The target is a ketohydroxyglutarate aldolase from Pseudonocardiaceae, possibly a single domain of it: MAGRVLVSVADGHAIDDVAAACSAAGLQVEKVLRGVGVVVGTCDDEHRDGLSAVTGVGAVEPDREVRLDPPDSGVQ

The starting design is a helical minibinder of 85 residues: SPQEALLQKIMNIILNFYHYLKGYAKANKKNKKKQEIVDTALFTLAKLLEGLETYPDDFSLAELQELHAILIAFIKRTLQKLKNA

A model of the two together, with the target as the first chain:
Amino acid sequence: MAGRVLVSVADGHAIDDVAAACSAAGLQVEKVLRGVGVVVGTCDDEHRDGLSAVTGVGAVEPDREVRLDPPDSGVQ
Amino acid sequence: SPQEALLQKIMNIILNFYHYLKGYAKANKKNKKKQEIVDTALFTLAKLLEGLETYPDDFSLAELQELHAILIAFIKRTLQKLKNA
């Protein structure tokens, strides 16, 4: 099954080089967040462990829903 | 435009807080609860940045004003969680 992941690029590595290496390892690259050094893409579960072994990859996080709460109504 | 200016301000706040949290995690490597709080926040900030970068014209000025308030509250809440951890 394919799933969306966020891949962190370790310091000292060019994000374009890491994105290309991840693509060769089975990541379908969808977006590169250059300001924060993150590559977003889709990867089959079978290839996910291989992404962690790519030179310059810091972490591989499965995509998940995130929630931002409304501003604290108790701020007066 | 006011919409474009506010969008850029929001993205800069996200970038600044992201890098602050990266440094905070390095300074607190042995505190597992702080690492978990930082990891969750970094993921949230990356997802938000992705949406804003991909769809910059999808957000009206009013929506960005609301997002700005939500982002400031998120930052305050995150810092409080870290202080308490």
């Amino acid at each position: 099954m394919a799933g969306r992941v966020l891949v962190s690029v370790a310091d000292g590595h060019a994000i374009d080089d890491v994105a290309a290496a991840c693509s060769a390892a089975g990541l379908q690259v969808e977006k590169v967040l250059r300001g924060v050094g993150v590559v977003v893409g889709t990867c089959d579960d079978e290839h996910r462990d291989g992404l962690s072994a790519v030179t310059g990859v810091g972490a591989v996080e499965p995509d998940r829903e995130v929630r931002l709460d409304p501003p604290d109504s108790g701020v007066q | 435009s006011p919409q474009e200016a506010l969008l850029q301000k929001i993205m800069n706040i996200i970038l600044n807080f992201y890098h602050y949290l990266k440094g905070y995690a390095k300074a607190n490597k042995k505190n597992k609860k702080k690492q978990e709080i930082v990891d969750t926040a970094l993921f949230t900030l990356a997802k938000l940045l992705e949406g804003l970068e991909t769809y910059p014209d999808d957000f009206s000025l009013a929506e960005l004003q609301e997002l700005h308030a939500i982002l400031i509250a998120f930052i305050k809440r995150t810092l409080q969680k870290l202080k308490n951890a």

The target site combines strands and loops. It offers nonpolar side chains, including L6, L33, V36, V66 and L68, among charged ones such as R4, K31, E61, D63 and R64. The binder lays helix 2 across this surface, with helix 1 beside target G35 and V36, and helix 3 beside target L68.

All structures and changes in binding here are computed, not measured. Each variant is made from, and compared with, the best design so far, called the baseline.

## Variant 1: F43H

Should F43H be avoided?

Prediction: Yes, binding drops. Binder F43, on helix 2, rests against target L6, V66 and the stretch from E61 to R64. With histidine, the binder cannot be placed reliably, so there are no new contacts to read. A smaller, more polar ring probably suits this patch less well. The starting design remains the baseline.

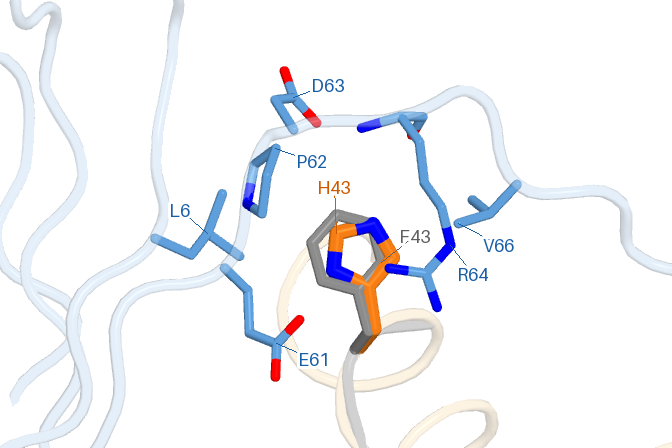
F43H is laid onto the earlier design's pose, with the old side chain gray, the new one orange, and target L6, E61 to R64 and V66 blue. These views use one predicted model apiece and draw its polar contacts as dashes; the text follows the consensus of the predictions, so the two can differ.

## Variant 2: T40E

How does binding shift, if at all, with T40E?

Prediction: It shifts sharply upward. Binder T40, on helix 2, only grazes target R64. Glutamate is longer and negatively charged, and it forms a salt bridge with that arginine, which likely accounts for the gain. T40E joins the baseline.

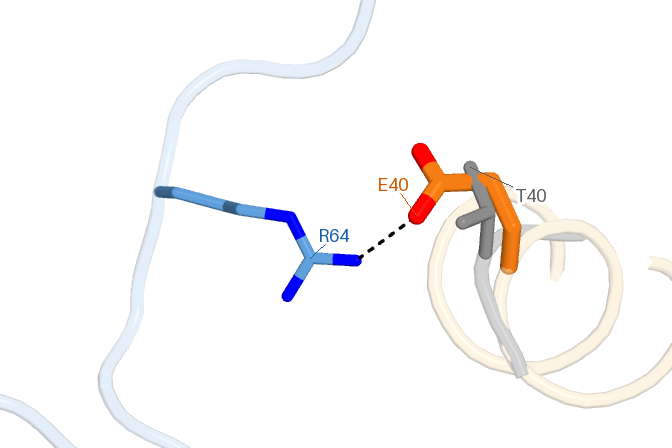
T40E is shown with target R64.

## Variant 3: F43D

Does binding get worse or better with F43D?

Prediction: Much worse, most likely. The variant has no dependable bound arrangement. Aspartate removes the ring that covers target L6 and V66 and would bring a negative charge near target E61 and D63, and either could be costly. The binder keeps F43.

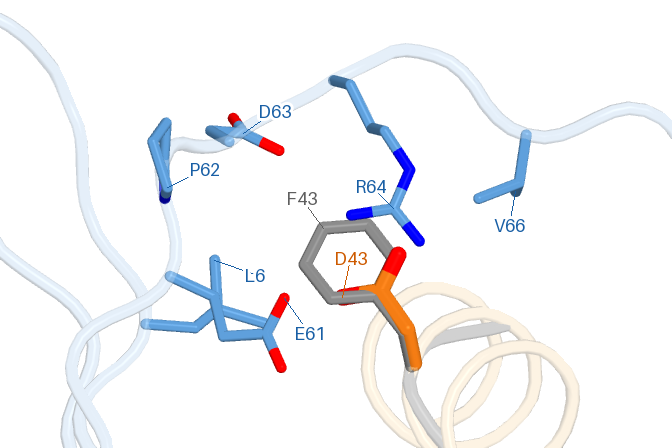
F43D is overlaid on the earlier pose, beside target L6, E61 to R64 and V66.

## Variant 4: D39R

Should we avoid D39R?

Prediction: No, it boosts binding. Binder D39, on helix 2, has no consistent partner, whereas arginine lies against target E61 and forms a salt bridge with it. Binder K22 also gains a salt bridge to target D11. A long, positive side chain seems well matched to this acidic spot, and D39R is carried forward.

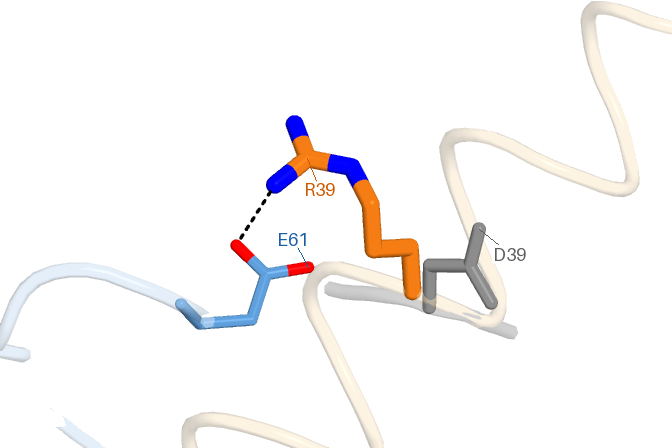
D39R is shown with target E61.

## Variant 5: R77W

Can you tell me how binding shifts, if at all, with R77W?

Prediction: It shifts upward. Binder R77, on helix 3, donates a hydrogen bond to the backbone of target P70. Tryptophan instead leans on that proline, while binder I70 loses touch with target P71. Aromatic rings often pair well with proline, which may explain why the exchange pays. The baseline is now T40E/D39R/R77W.

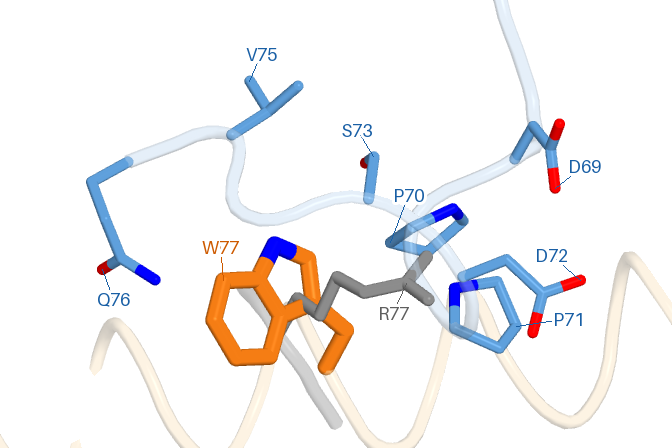
R77W appears beside target D69 to S73, V75 and Q76.

## Variant 6: R39Y

Is binding worse or better with R39Y?

Prediction: Worse, most likely. The salt bridge from binder R39 to target E61 disappears, and tyrosine finds no lasting contact in its place. Size without positive charge is apparently not enough here, so R39 stays.

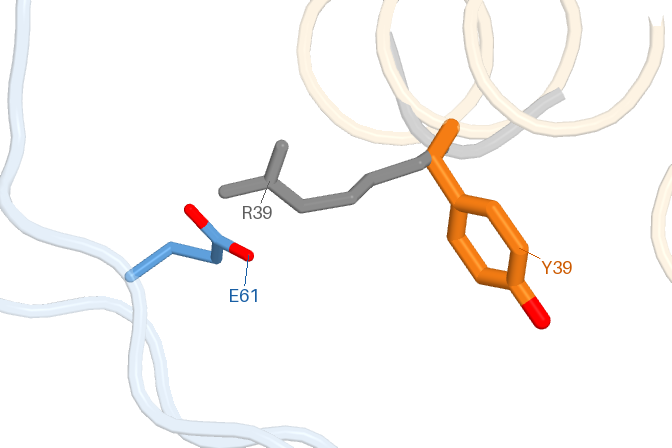
R39Y is shown with target E61.

## Variant 7: Y18L

Is Y18L a mutation to avoid?

Prediction: Yes, binding drops steeply. Binder Y18, on helix 1, sits against target V36, and with leucine the binder's placement becomes uncertain. Leucine is a reasonable partner for valine in general, so the reach or flat shape of the ring may be what matters. Y18 is retained.

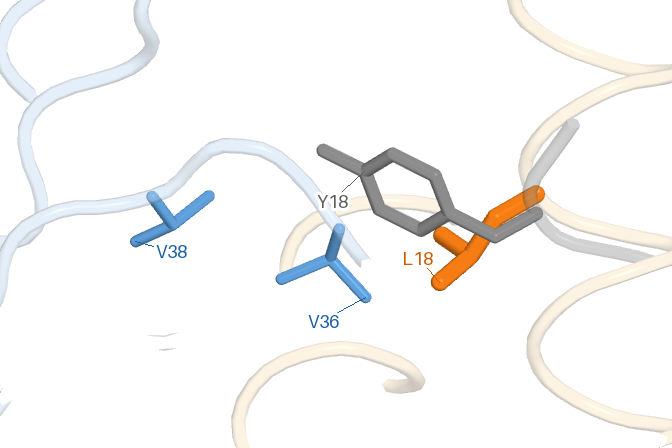
Y18L appears beside target V36 and V38.

## Variant 8: E53D

Which way, if either, does E53D move binding?

Prediction: It moves downward. Binder E53, on helix 2, forms a salt bridge with target K31. The shorter aspartate keeps that bridge and also presses against the lysine, as does binder T54, while binder R39 adds packing against target E61. These contacts do not explain the loss. The baseline keeps E53.

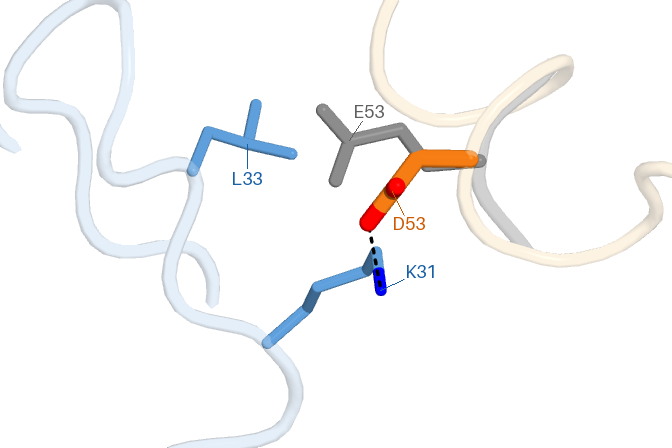
E53D is shown with target K31 and L33.

## Variant 9: K47E

Would you expect worse or better binding with K47E?

Prediction: Far worse, most likely. Binder K47, on helix 2, lies along target L6, D63 and V66 and pairs its charge with D63. It is also near the positive target R4, so reversing the charge might look attractive. Yet the variant yields no trustworthy pose, perhaps because attraction to D63 turns into repulsion. K47 stays.

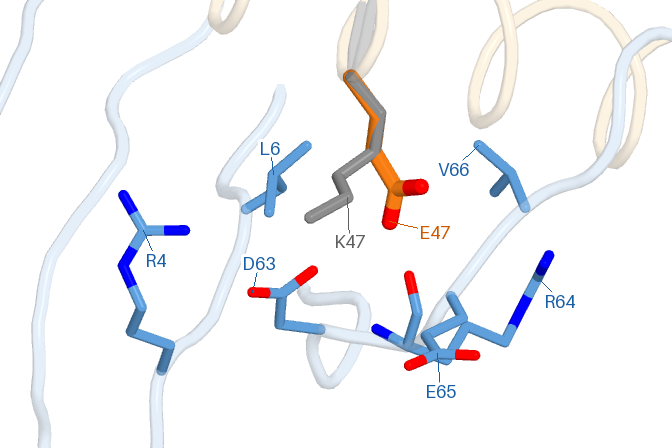
K47E is laid onto the earlier pose, with target R4, L6 and D63 to V66.

## Variant 10: L49F

Should L49F be avoided?

Prediction: Yes, binding falls a long way. At this helix 2 position, both leucine and phenylalanine touch target V36. Elsewhere, binder Y18 gains a hydrogen bond to the backbone of V36, and binder E50 loses its packing against target V40. The larger ring may nudge the helices out of their fit, though the contact changes look modest for such a loss. L49 is kept.

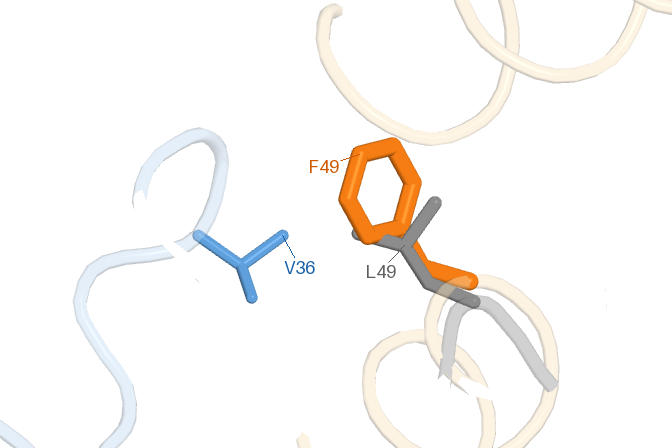
L49F is shown with target V36.

## Variant 11: F43H

How does binding shift, if at all, when F43H is made on the present baseline?

Prediction: It shifts sharply downward. This time the contacts can be read. Histidine still touches target L6, D63 and R64 and adds a hydrogen bond to the R64 backbone, but gives up phenylalanine's contacts with target E61, P62 and V66. Binder K47 also comes away from target L6, while binder R39 settles against E61. The hydrogen bond seems a poor return for the lost packing, and F43 remains.

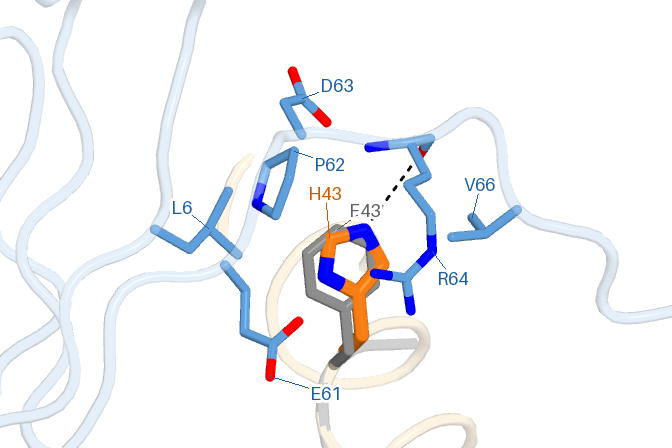
F43H appears among target L6, E61 to R64 and V66.

## Variant 12: E40Q

Can you tell me whether binding gets worse or better with E40Q?

Prediction: Worse, most likely. The salt bridge from binder E40 to target R64 becomes a hydrogen bond, and binder R39 gains packing against target E61. Glutamine is nearly the same size as glutamate but neutral, so the comparison suggests that the charge itself contributes. E40 stays.

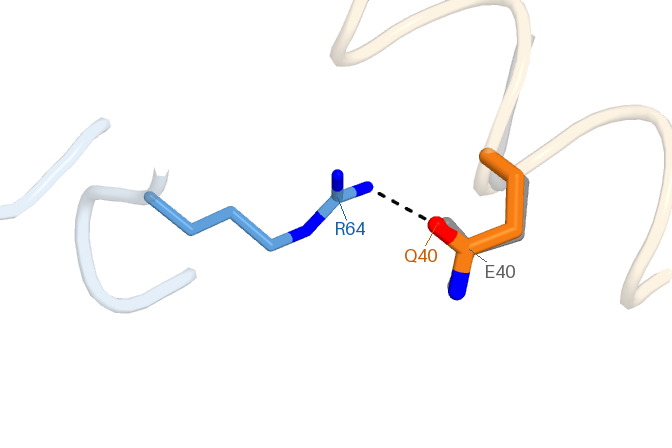
E40Q is shown with target R64.

## Variant 13: K47R

Should we avoid K47R?

Prediction: Yes, binding drops heavily. Arginine preserves the salt bridge to target D63 and the contacts with target L6 and V66, and it is still near target R4. It stops packing against D63 and gains a hydrogen bond to the backbone of target R64, while binder R39 adds packing against target E61. Little here explains so large a fall, though arginine's broad tip may fit less well than lysine's compact one. The binder keeps K47.

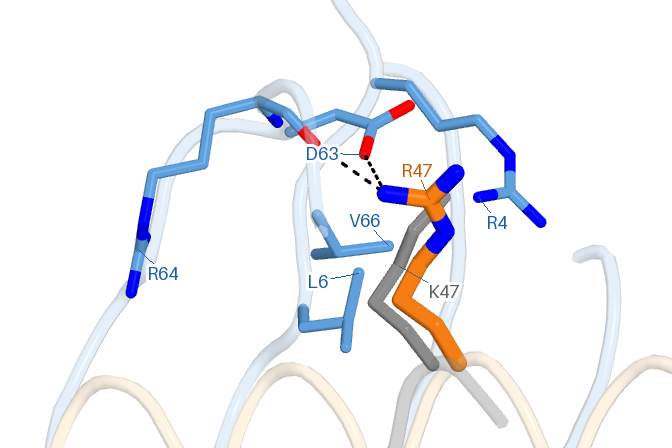
K47R appears with target R4, L6, D63, R64 and V66.

## Variant 14: F43K

What shift in binding, if any, comes with F43K?

Prediction: A large one, downward. Lysine might seem a match for target E61 and D63, but no reliable complex emerges. A flexible, charged chain probably cannot replace the broad face that phenylalanine presents to target L6, P62 and V66. The baseline is unchanged.

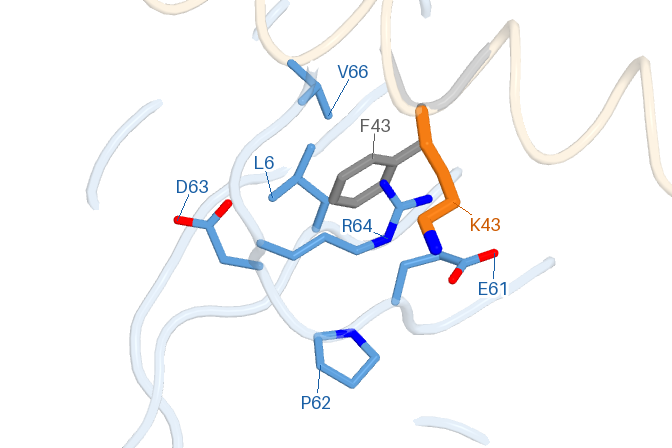
F43K is overlaid on the earlier pose, among target L6, E61 to R64 and V66.

## Variant 15: R39D

Does R39D make binding worse or better?

Prediction: Worse, most likely. Restoring the starting aspartate removes the salt bridge to target E61 and leaves binder position 39 without a regular partner. This agrees with variants 4 and 6 in suggesting that the charge pair is useful. R39 is retained.

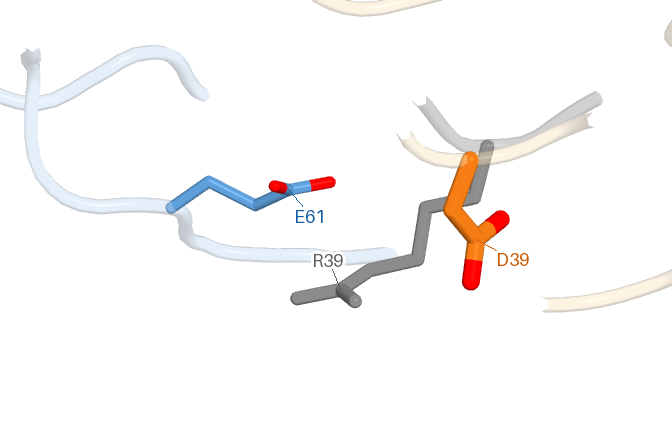
R39D is shown with target E61.

## Variant 16: F43W

Is F43W one to avoid?

Prediction: Yes, binding drops sharply. Tryptophan is aromatic, like the phenylalanine that nestles between target L6 and the loop carrying R64 and V66, yet it leaves the binder's position unresolved. Its double ring may be too large, which would make size as important as aromatic character. F43 stays.

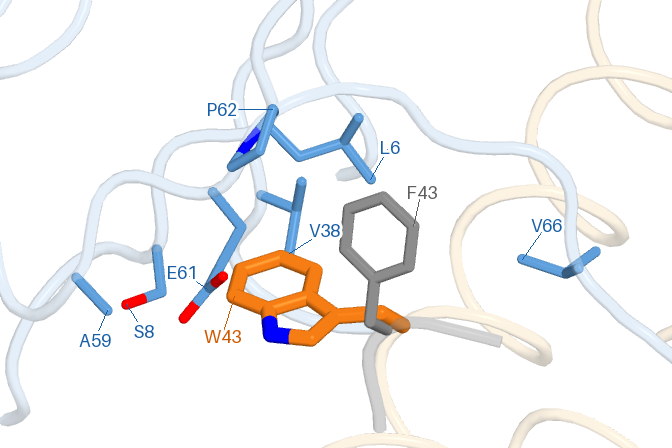
F43W appears with target L6, S8, V38, A59, E61, P62 and V66.

## Variant 17: F43N

Could you say how binding shifts, if at all, with F43N?

Prediction: It shifts far downward. No convincing pose is found for this variant. Asparagine is small and polar, and presumably cannot cover target L6 and V66 as the ring does. It is also neutral, so the losses with aspartate and lysine are unlikely to come from charge alone. The baseline holds.

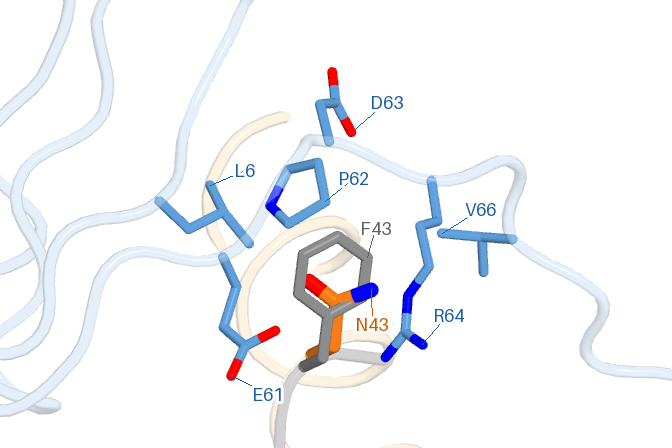
F43N is laid onto the earlier pose, beside target L6, E61 to R64 and V66.

## Variant 18: I70R

Does binding get worse or better with I70R?

Prediction: Better, most likely. Binder I70, on helix 3, rests on target L68, and arginine keeps that contact, plausibly through its nonpolar stem. Binder R39 gains packing against target E61, but that also happens in several variants that fare worse, so the contacts leave the gain unexplained. I70R is carried forward.

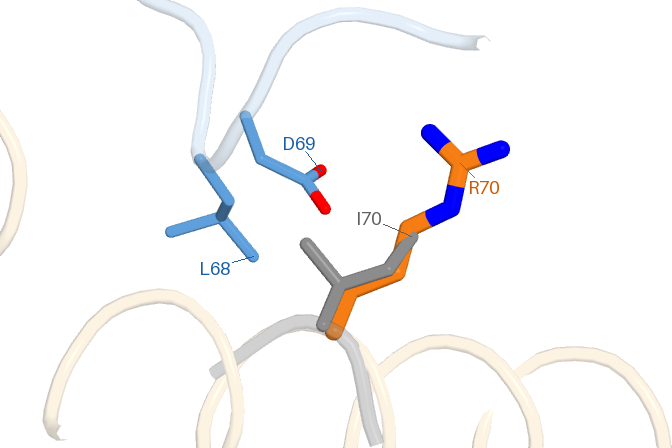
I70R is shown with target L68 and D69.

## What the target asks of a binder

The best design overall is D39R/T40E/I70R/R77W, which has a confidently modelled interface and is predicted to bind far better than the start: SPQEALLQKIMNIILNFYHYLKGYAKANKKNKKKQEIVREALFTLAKLLEGLETYPDDFSLAELQELHARLIAFIKWTLQKLKNA

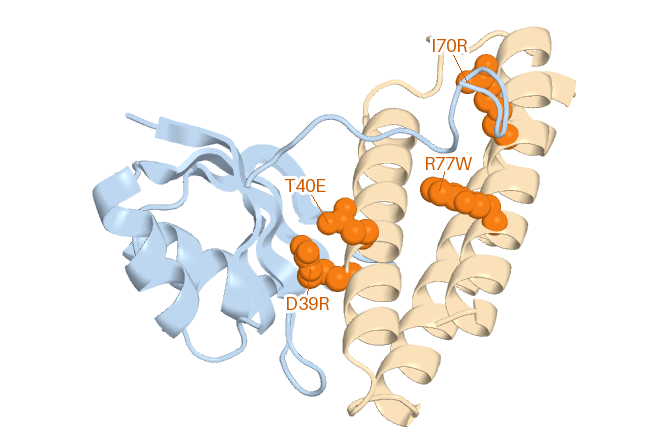
The whole final complex shows the target in pale blue and the binder in pale orange, with the side chains changed by D39R/T40E/I70R/R77W as orange spheres.

The predictions favor a closely fitted core on binder helix 2. Position 43 calls for phenylalanine against target L6, P62 and V66, since every replacement tried, whether polar, charged or larger, fares worse. Position 47 calls for lysine, with its stem on the same nonpolar patch and its charge on target D63. Beside target V36, the preferred binder residues are tyrosine at 18 and leucine at 49.

Around that core, the predictions favor long side chains of complementary charge: binder R39 for target E61, binder E40 for target R64, and binder E53 for target K31. On helix 3, they prefer arginine at 70, beside target L68, and tryptophan at 77. The reasons are less clear there, as the contact between binder W77 and target P70 is not a steady feature of the final model.

Predicted binding suffers when the charge at binder position 39 or 40 is removed, when the charge at 39 or 47 is reversed, or when leucine replaces the ring at 18. Even the seemingly mild F43W, K47R, L49F and E53D are disfavored, which suggests that this site selects for side-chain length and shape as well as chemical class.